# Sequential edits in a helical minibinder against a YtkA-like domain protein

A tyrosine on an exposed strand is the landmark of this site: much of one binder helix leans on its aromatic ring. Around it lie a pair of histidines, a glutamate, a lysine on a neighboring stretch of strand, and a loop lysine leading into a short greasy run. The target is a YtkA-like domain-containing protein from Bacillaceae, and the binder is a small helical protein. All structures and outcomes below are computed by a predictive model; no assay has tested them.

Target sequence: MEVISTNTKSKDQDISMTLHHSVKNQDIYVECIVTPNFKFKENSKAKKEGEGQVIVYVDNKKWGSFAKGAFILKGVPKGEHILTVKLLHNDETEYGVEQTIQVEI

Starting binder sequence: MEEEELIELINKFYEKTAISEEIYRKLLKKVKSGNRRFRKLLRKYIKKGPKSWLELMIEIEELLEEEE

Backbone model:
């Protein structure tokens, strides 16, 4: 029987992110599903909980950021890569939520 | 009217995905011109909506590639 201890530090509001992806040619189609009650927003300078965007890295190199939940990474070099997606507030501070996946182009 | 429902679907697609304004305008033009293949593609998503916007994004990109 495992006993699970949680940190007493309030870190987040149970925000979680699920990635779906598909590769076609040298493009990676990505969908980020963020729950609960999250909204992607691009035109706010204010940090607001439950709103934000994602930043995407390929092999630890910044690819770009997106204020939409579905997007395409175009022209990824052939080979195996590590795709990392991090959830950010609109002021670019981190929620502390990220997902990393391995893709082959 | 079906055309209005299709336009609403395209508007939501543009809201939910990072497609360019150029692609968005192409999609609207195809619906308004009565393109039957394109309307048939979108029609299946009006009743239930896509399970994910990724699915629709892939199909639309494939259709646009074939027509160029």

The landmark is target Tyr29. Binder helix 4 covers it, while the end of binder helix 1 and the loop after it run beside target Lys68 and Ala70. Each mutant is compared with the parent sequence, meaning the best design so far.

## Ala18→Val with Ser52→Lys

Both edits fall in binder loops. Ala18 packs on target Lys68 and Phe71 and pairs backbone to backbone with Ala70. Ser52 hydrogen-bonds to target Glu31.

The predicted affinity of the double mutant, set against the parent sequence, comes out far behind, so neither edit is kept. The model finds no dependable placement for it, leaving no new contacts to read. Valine's extra bulk may crowd the loop, but the two edits cannot be separated.

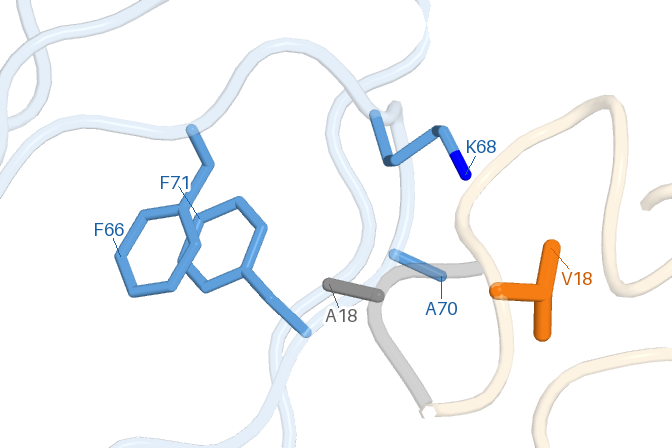
Ala18→Val laid onto the earlier design's pose, with the old side chain gray, the new one orange, and target Phe66, Lys68, Ala70 and Phe71 blue. In every panel, a dashed line is a polar contact in that particular model; the text follows the consensus of the predictions, so the two can differ.

## Leu54→Phe

Leu54, on binder helix 4, packs on target His20, His21, Tyr29, Val30 and Glu31.

The modelled interaction between the target and this mutant suffers, and leucine stays. Phe54 still packs on Tyr29, Val30 and Glu31 but no longer on the two histidines. Its larger, rigid ring probably fits this patch less well.

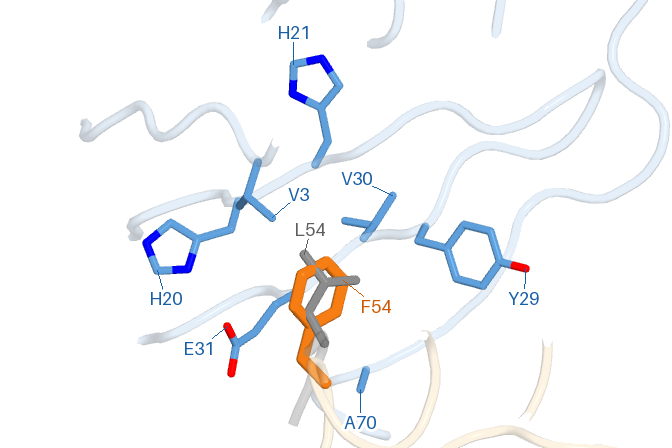
Leu54→Phe beside target His20, His21, Tyr29, Val30 and Glu31, with Val3 and Ala70 also drawn.

## Glu15→Arg with Glu65→Gln

Glu15, on helix 1, is only marginally in contact with target Lys68. Glu65, on helix 4, forms a salt bridge with target Lys24.

For this pair, predicted binding holds steady versus the parent sequence, which is left unchanged. Arg15 remains at the margin of Lys68, and Gln65 has no lasting target contact. Neutral glutamine cannot form the salt bridge, so that bridge probably adds little here, although the paired edit could mask a small effect.

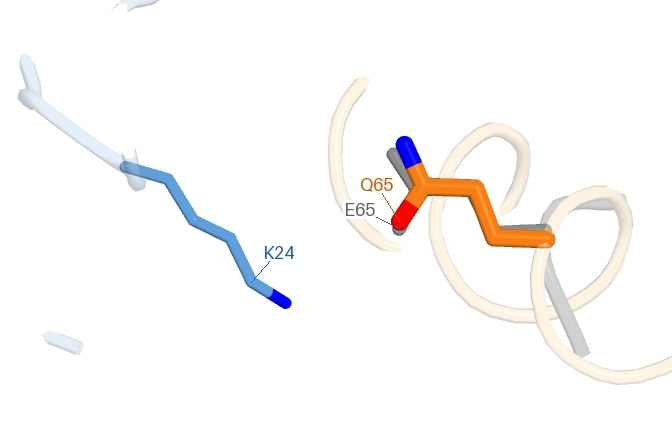
Glu65→Gln near target Lys24.

## Leu54→Ile

This edit returns to Leu54 and its patch of His20, His21, Tyr29, Val30 and Glu31, exchanging one greasy side chain for another of equal size but different branching.

The predicted affinity of the binder for the target increases with the parent sequence as reference, and Ile54 is carried forward. It packs on the same target residues as leucine did. The contact pattern therefore does not explain the gain; a better match of shape is a possible reason.

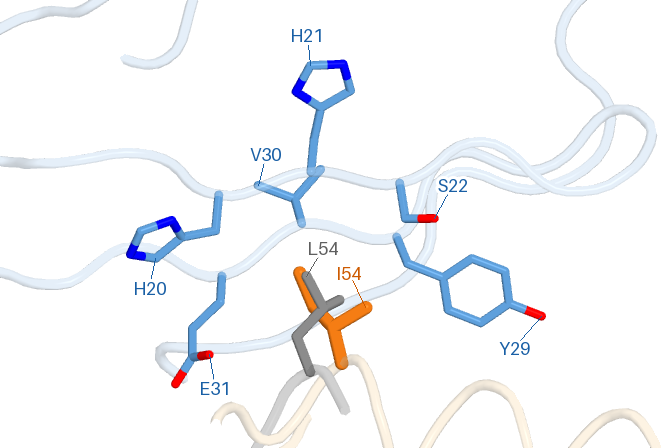
Leu54→Ile beside target His20, His21, Ser22, Tyr29, Val30 and Glu31.

## Ile54→Leu with Met57→Gln

One edit restores leucine at position 54. The other changes Met57, a helix 4 residue that packs on target Tyr29, Ala70, Phe71 and Ile72.

This mutant is predicted to bind the target far more loosely than the parent sequence, and both edits are dropped. No reliable pose emerges. Polar glutamine is likely a poor replacement for methionine against such greasy neighbors, though the leucine may contribute too.

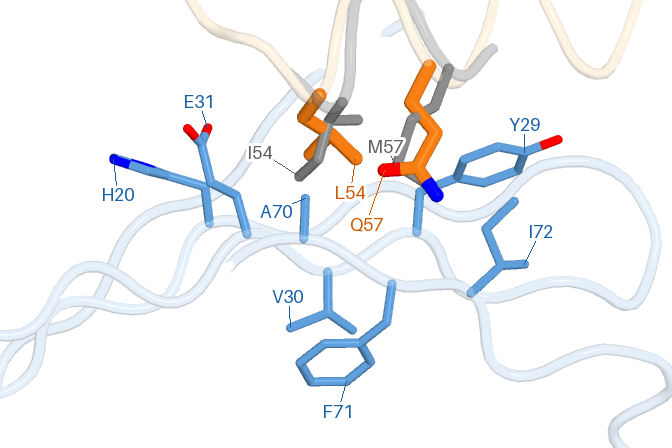
Ile54→Leu and Met57→Gln, with target His20, Tyr29, Val30, Glu31, Ala70, Phe71 and Ile72.

## Ser52→Gly

Here Ser52 changes alone. In the parent sequence this loop residue hydrogen-bonds to target Glu31.

The predicted affinity of the glycine mutant comes out far behind, and serine stays. The model again fails to settle on a placement. Glycine has no side chain to offer Glu31, which probably contributes to the loss.

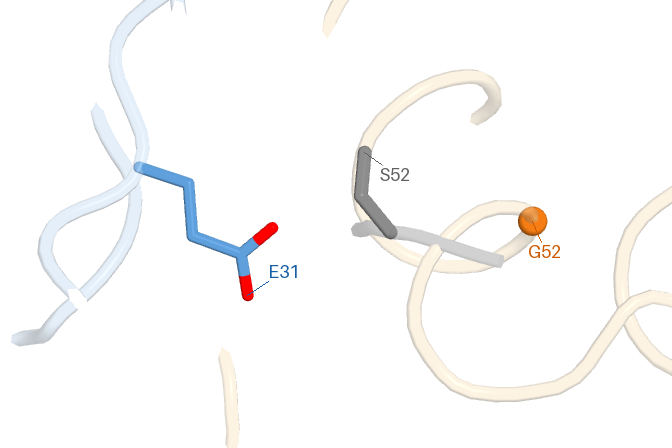
Ser52→Gly laid onto the earlier design's pose, near target Glu31.

## Lys29→Arg with Glu68→Gln

Lys29 sits on helix 2 and Glu68 at the binder's last position. Neither has a steady contact with the target.

The modelled interaction between the target and this mutant benefits, and both edits join the parent sequence. The new side chains do not reach the target either, and the hydrogen bond from Ser52 to Glu31 is even absent from this model. The contacts do not explain the improvement, nor show which edit matters.

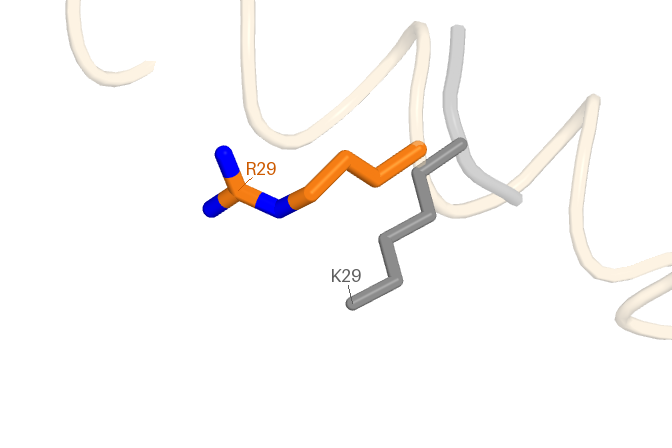
Lys29→Arg, with no target residue close enough to be drawn.

## Ile54→Leu

Leucine is tried again at position 54, now alone. In the current parent sequence, Ile54 packs on target His20, Tyr29, Val30 and Glu31.

Predicted binding deteriorates versus the parent sequence, so isoleucine remains. Leu54 also reaches His21, and Glu65 regains its salt bridge with Lys24, but the backbone pairing between binder Lys16 and target Ala70 disappears. Losing that pairing may contribute; the residue-54 contacts themselves give no reason.

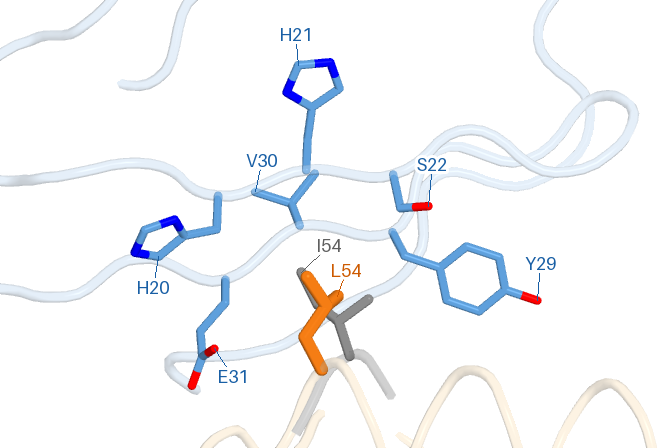
Ile54→Leu beside target His20, His21, Ser22, Tyr29, Val30 and Glu31.

## Ile54→Arg

This edit puts a long, positively charged side chain where Ile54 packs on target His20, Tyr29, Val30 and Glu31.

With the parent sequence as reference, predicted affinity decreases, and the edit is not kept. Yet Arg54 packs on all those residues and His21, hydrogen-bonds to Ser22, and makes a backbone hydrogen bond to Glu31. Ser52 and Glu65 also recover their polar contacts with Glu31 and Lys24. A likely reason is the cost of placing a charge against a partly greasy surface, which these additions do not appear to repay.

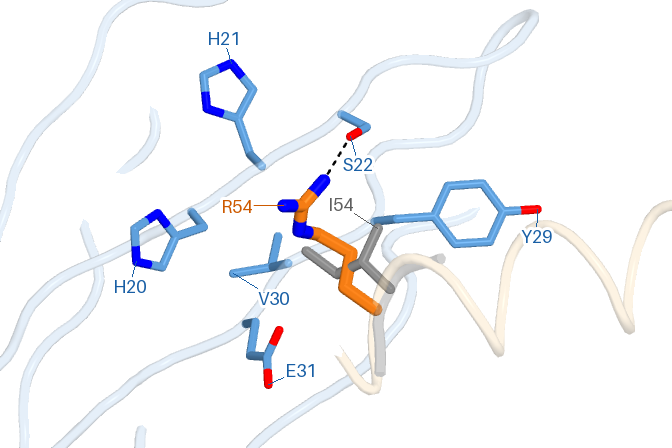
Ile54→Arg beside target His20, His21, Ser22, Tyr29, Val30 and Glu31.

## Lys16→Asn with Glu55→Pro

Lys16, on helix 1, pairs with target Ala70 through its backbone. Glu55, near the start of helix 4, has no steady target contact.

This mutant is predicted to bind the target more tightly than the parent sequence, and both edits are carried forward. Asn16 keeps the backbone pairing, and Pro55 stays clear of the target. Ser52 hydrogen-bonds to Glu31 again, while Met57 no longer packs on Ile72. The restored hydrogen bond may help, but the gain cannot be assigned to either edit.

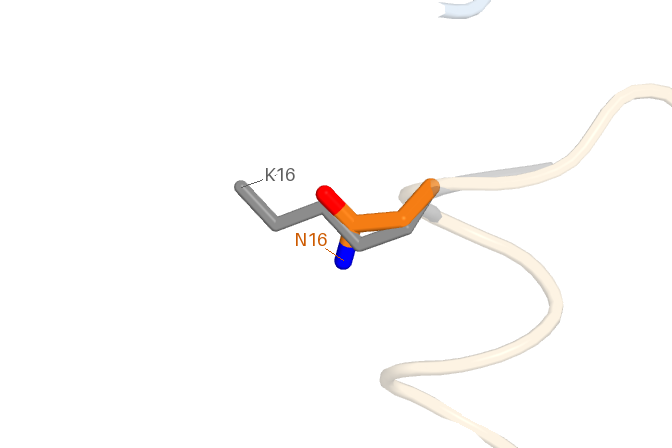
Lys16→Asn, with no target residue close enough to be drawn.

## Ser52→Gly with Leu63→Ala

Ser52 hydrogen-bonds to target Glu31. Leu63, on helix 4, has no steady target contact.

The predicted affinity of this mutant comes out far behind the parent sequence, which stands. Gly52 and Ala63 make no steady contact. Nearby, Trp53 loses both its packing on Glu31 and its backbone hydrogen bond to it, and Ile54 no longer packs on His21, although Met57 regains Ile72. Removal of the serine side chain probably contributes, but the share due to Leu63→Ala is unknown.

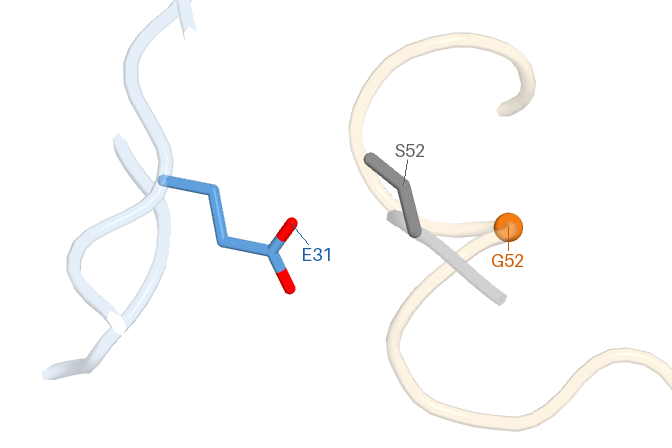
Ser52→Gly near target Glu31.

## Ala18→Phe with Met57→Gln

Ala18 packs on target Lys68 and Phe71 and pairs with the Ala70 backbone. Met57 packs on Tyr29, Ala70 and Phe71.

The modelled interaction suffers badly, and neither edit is kept. The binder shifts on the target. Phe18 now packs on Tyr29, Lys68, Ala70, Phe71 and Ile72, while Gln57 retains only Tyr29. Backbone contacts from Tyr14 to Lys68 and from Asn16 to Ala70 vanish. The large ring at position 18 may displace the loop, but glutamine could share the blame.

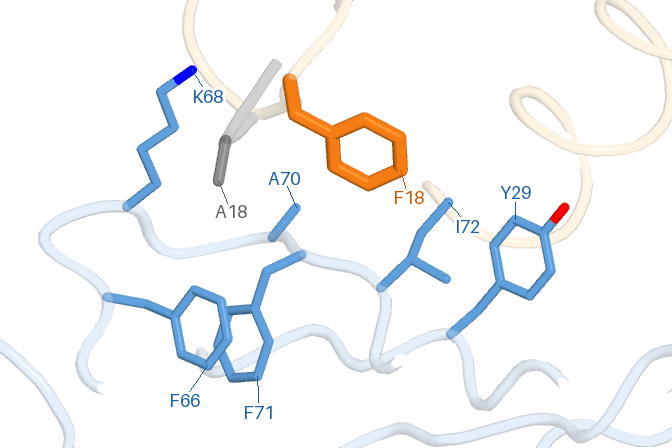
Ala18→Phe beside target Tyr29, Phe66, Lys68, Ala70, Phe71 and Ile72.

## Ile54→Val with Ile58→Gln

Ile54 packs on target His20, His21, Tyr29, Val30 and Glu31. Ile58, farther along helix 4, packs on Tyr29.

Predicted binding deteriorates versus the parent sequence, and both isoleucines remain. Val54 packs only on Tyr29. Gln58 keeps Tyr29 and adds a hydrogen bond to Ser22. Trp53 loses its packing on Glu31, and Glu61 comes near Asp27, which carries the same charge. Valine's smaller size likely leaves the patch less well covered, though the edits are not separated.

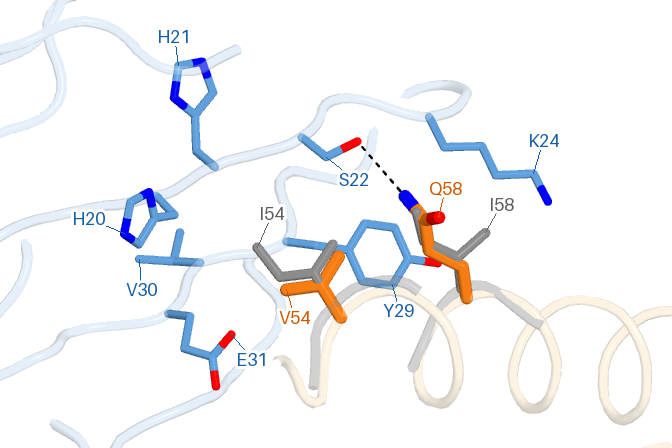
Ile54→Val and Ile58→Gln, with target His20, His21, Ser22, Lys24, Tyr29, Val30 and Glu31.

## Ala18→Phe with Glu62→Gly

Phenylalanine returns at position 18, where alanine touches target Lys68, Ala70 and Phe71. Glu62, on helix 4, packs on target Lys24 and forms a salt bridge with it.

With the parent sequence as reference, predicted affinity decreases sharply, and the edits are discarded. There is no trustworthy pose. Glycine certainly cannot supply the charge that Glu62 offers Lys24, but the bulk at position 18 is an equally plausible cause.

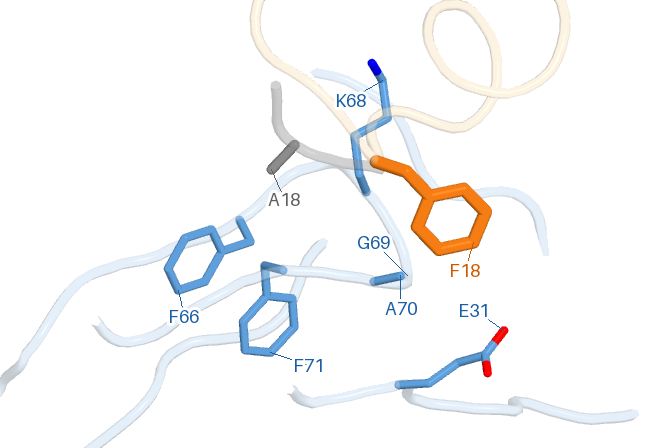
Ala18→Phe laid onto the earlier design's pose, near target Glu31, Phe66, Lys68, Gly69, Ala70 and Phe71.

## Ala18→Asp with Ile58→Lys

Ala18 again lies against target Lys68 and Phe71, with its backbone paired to Ala70. Ile58 packs on Tyr29.

This mutant is predicted to bind the target just like the parent sequence, which stays in place. Asp18 keeps the alanine's contacts and adds packing on Phe66. Lys58 keeps Tyr29 and gains a hydrogen bond to Ser22, while Glu62 no longer packs on Lys24. Aspartate's negative charge probably suits the neighborhood of Lys68, although opposing effects of the two edits could cancel.

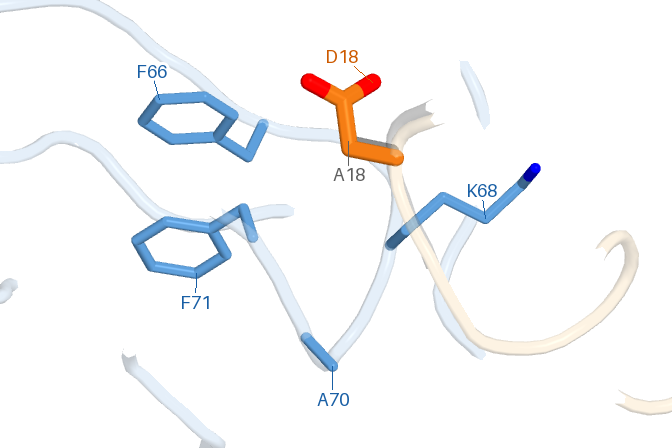
Ala18→Asp beside target Phe66, Lys68, Ala70 and Phe71.

## Tyr14→Phe with Ile54→Pro

Tyr14, on helix 1, makes a backbone hydrogen bond to target Lys68. Ile54 covers His20, His21, Tyr29, Val30 and Glu31.

The predicted affinity of this mutant comes out far behind, and both edits are rejected. The model offers no pose to interpret. Proline is smaller than isoleucine and probably fills the patch poorly, but the effect of Tyr14→Phe is not isolated.

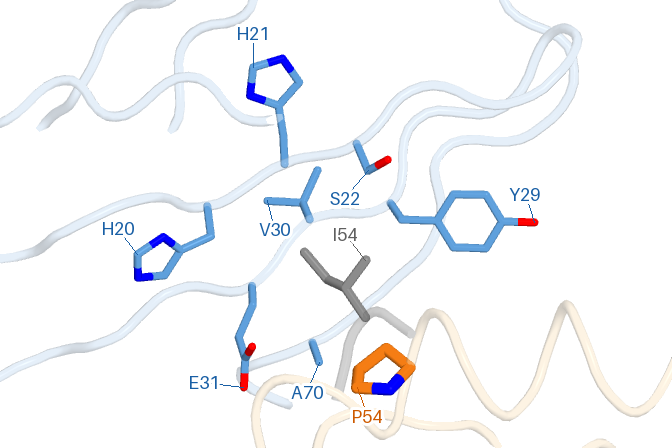
Ile54→Pro laid onto the earlier design's pose, near target His20, His21, Ser22, Tyr29, Val30, Glu31 and Ala70.

## Ile58→Glu

Ile58 packs on target Tyr29, and here it alone changes, to an acidic residue.

The modelled interaction between the target and this mutant is unaffected, and isoleucine is retained. Glu58 still packs on Tyr29 and hydrogen-bonds to Ser22, while Glu62 stops packing on Lys24. The new polar contact likely offsets the loss of greasy surface.

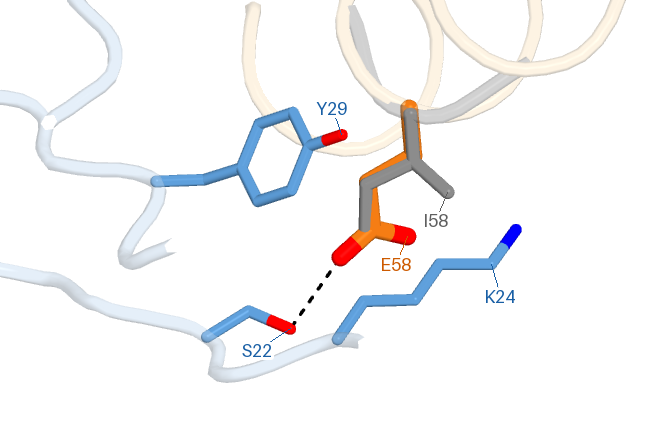
Ile58→Glu beside target Ser22, Lys24 and Tyr29.

## Ile58→Phe

The same position now receives an aromatic ring in place of the isoleucine that packs on Tyr29.

Predicted binding deteriorates versus the parent sequence, and the edit is not adopted. Phe58 packs on Met1, Lys24 and Tyr29, a broader set than before, so the contacts do not explain the loss. The ring's size may be a poor fit.

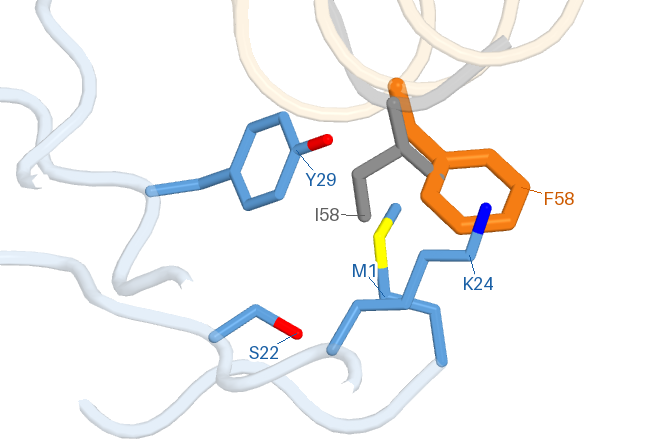
Ile58→Phe beside target Met1, Ser22, Lys24 and Tyr29.

## Ala18→Pro with Ser52→Asp

Ala18 contacts target Lys68, Ala70 and Phe71. Ser52 hydrogen-bonds to Glu31.

With the parent sequence as reference, predicted affinity decreases sharply, and neither edit is kept. No firm pose is found. Aspartate would bring a negative charge toward Glu31, a likely source of repulsion, but proline at position 18 may be just as damaging.

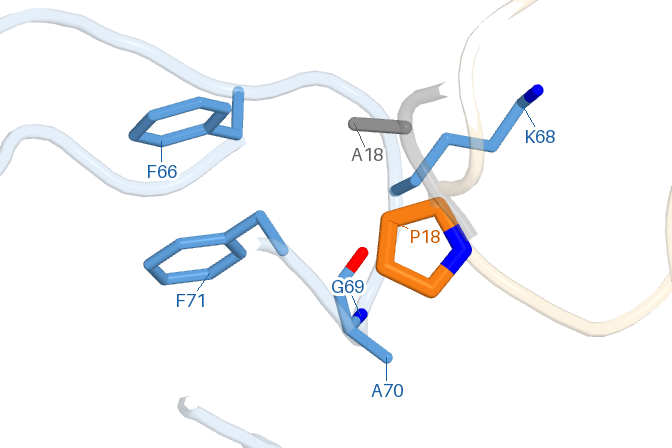
Ala18→Pro laid onto the earlier design's pose, near target Phe66, Lys68, Gly69, Ala70 and Phe71.

## The final design

The best design is the parent sequence left standing: the starting binder with Lys16→Asn, Lys29→Arg, Leu54→Ile, Glu55→Pro and Glu68→Gln. It is predicted to bind far better than the start, with a confident modelled interface.

Final binder sequence: MEEEELIELINKFYENTAISEEIYRKLLRKVKSGNRRFRKLLRKYIKKGPKSWIPLMIEIEELLEEEQ

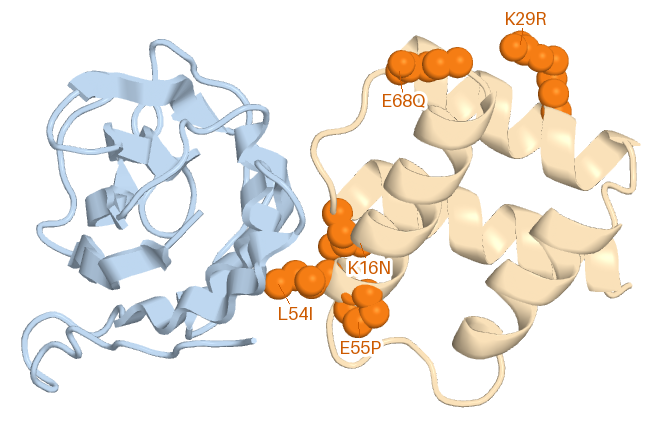
The whole final complex, with the target pale blue, the binder pale orange, and side chains that differ from the start shown as orange spheres.

## What this target wants from a binder

The predictions favor isoleucine at binder position 54, against target His20, His21, Tyr29, Val30 and Glu31. Leucine, phenylalanine and arginine each do worse alone; valine and proline also fail, but only in pairs. Reaching more residues is no guarantee of a better result.

Position 52 should stay serine, facing Glu31. Glycine alone is strongly disfavored, and lysine and aspartate fail in pairs. The hydrogen bond is not the whole story, since one improved model lacks it.

Position 18 appears to need a small residue beside Lys68, Ala70 and Phe71. Alanine serves well and aspartate is tolerated in a pair, whereas mutants with valine, phenylalanine or proline fall far behind, always with a second edit present. Met57 is best left greasy against Tyr29, Ala70 and Phe71, though glutamine is never tested there alone.

Position 58 is more forgiving: isoleucine and glutamate are predicted to be equivalent, lysine is tolerated in a pair, and phenylalanine is worse. An acidic Glu62 suits Lys24, but its importance is not isolated, and the salt bridge from Glu65 seems dispensable. Finally, the paired edits at positions 29 and 68, and at 16 and 55, are predicted to help without new side-chain contacts to the target, so residues beyond the direct interface deserve testing too.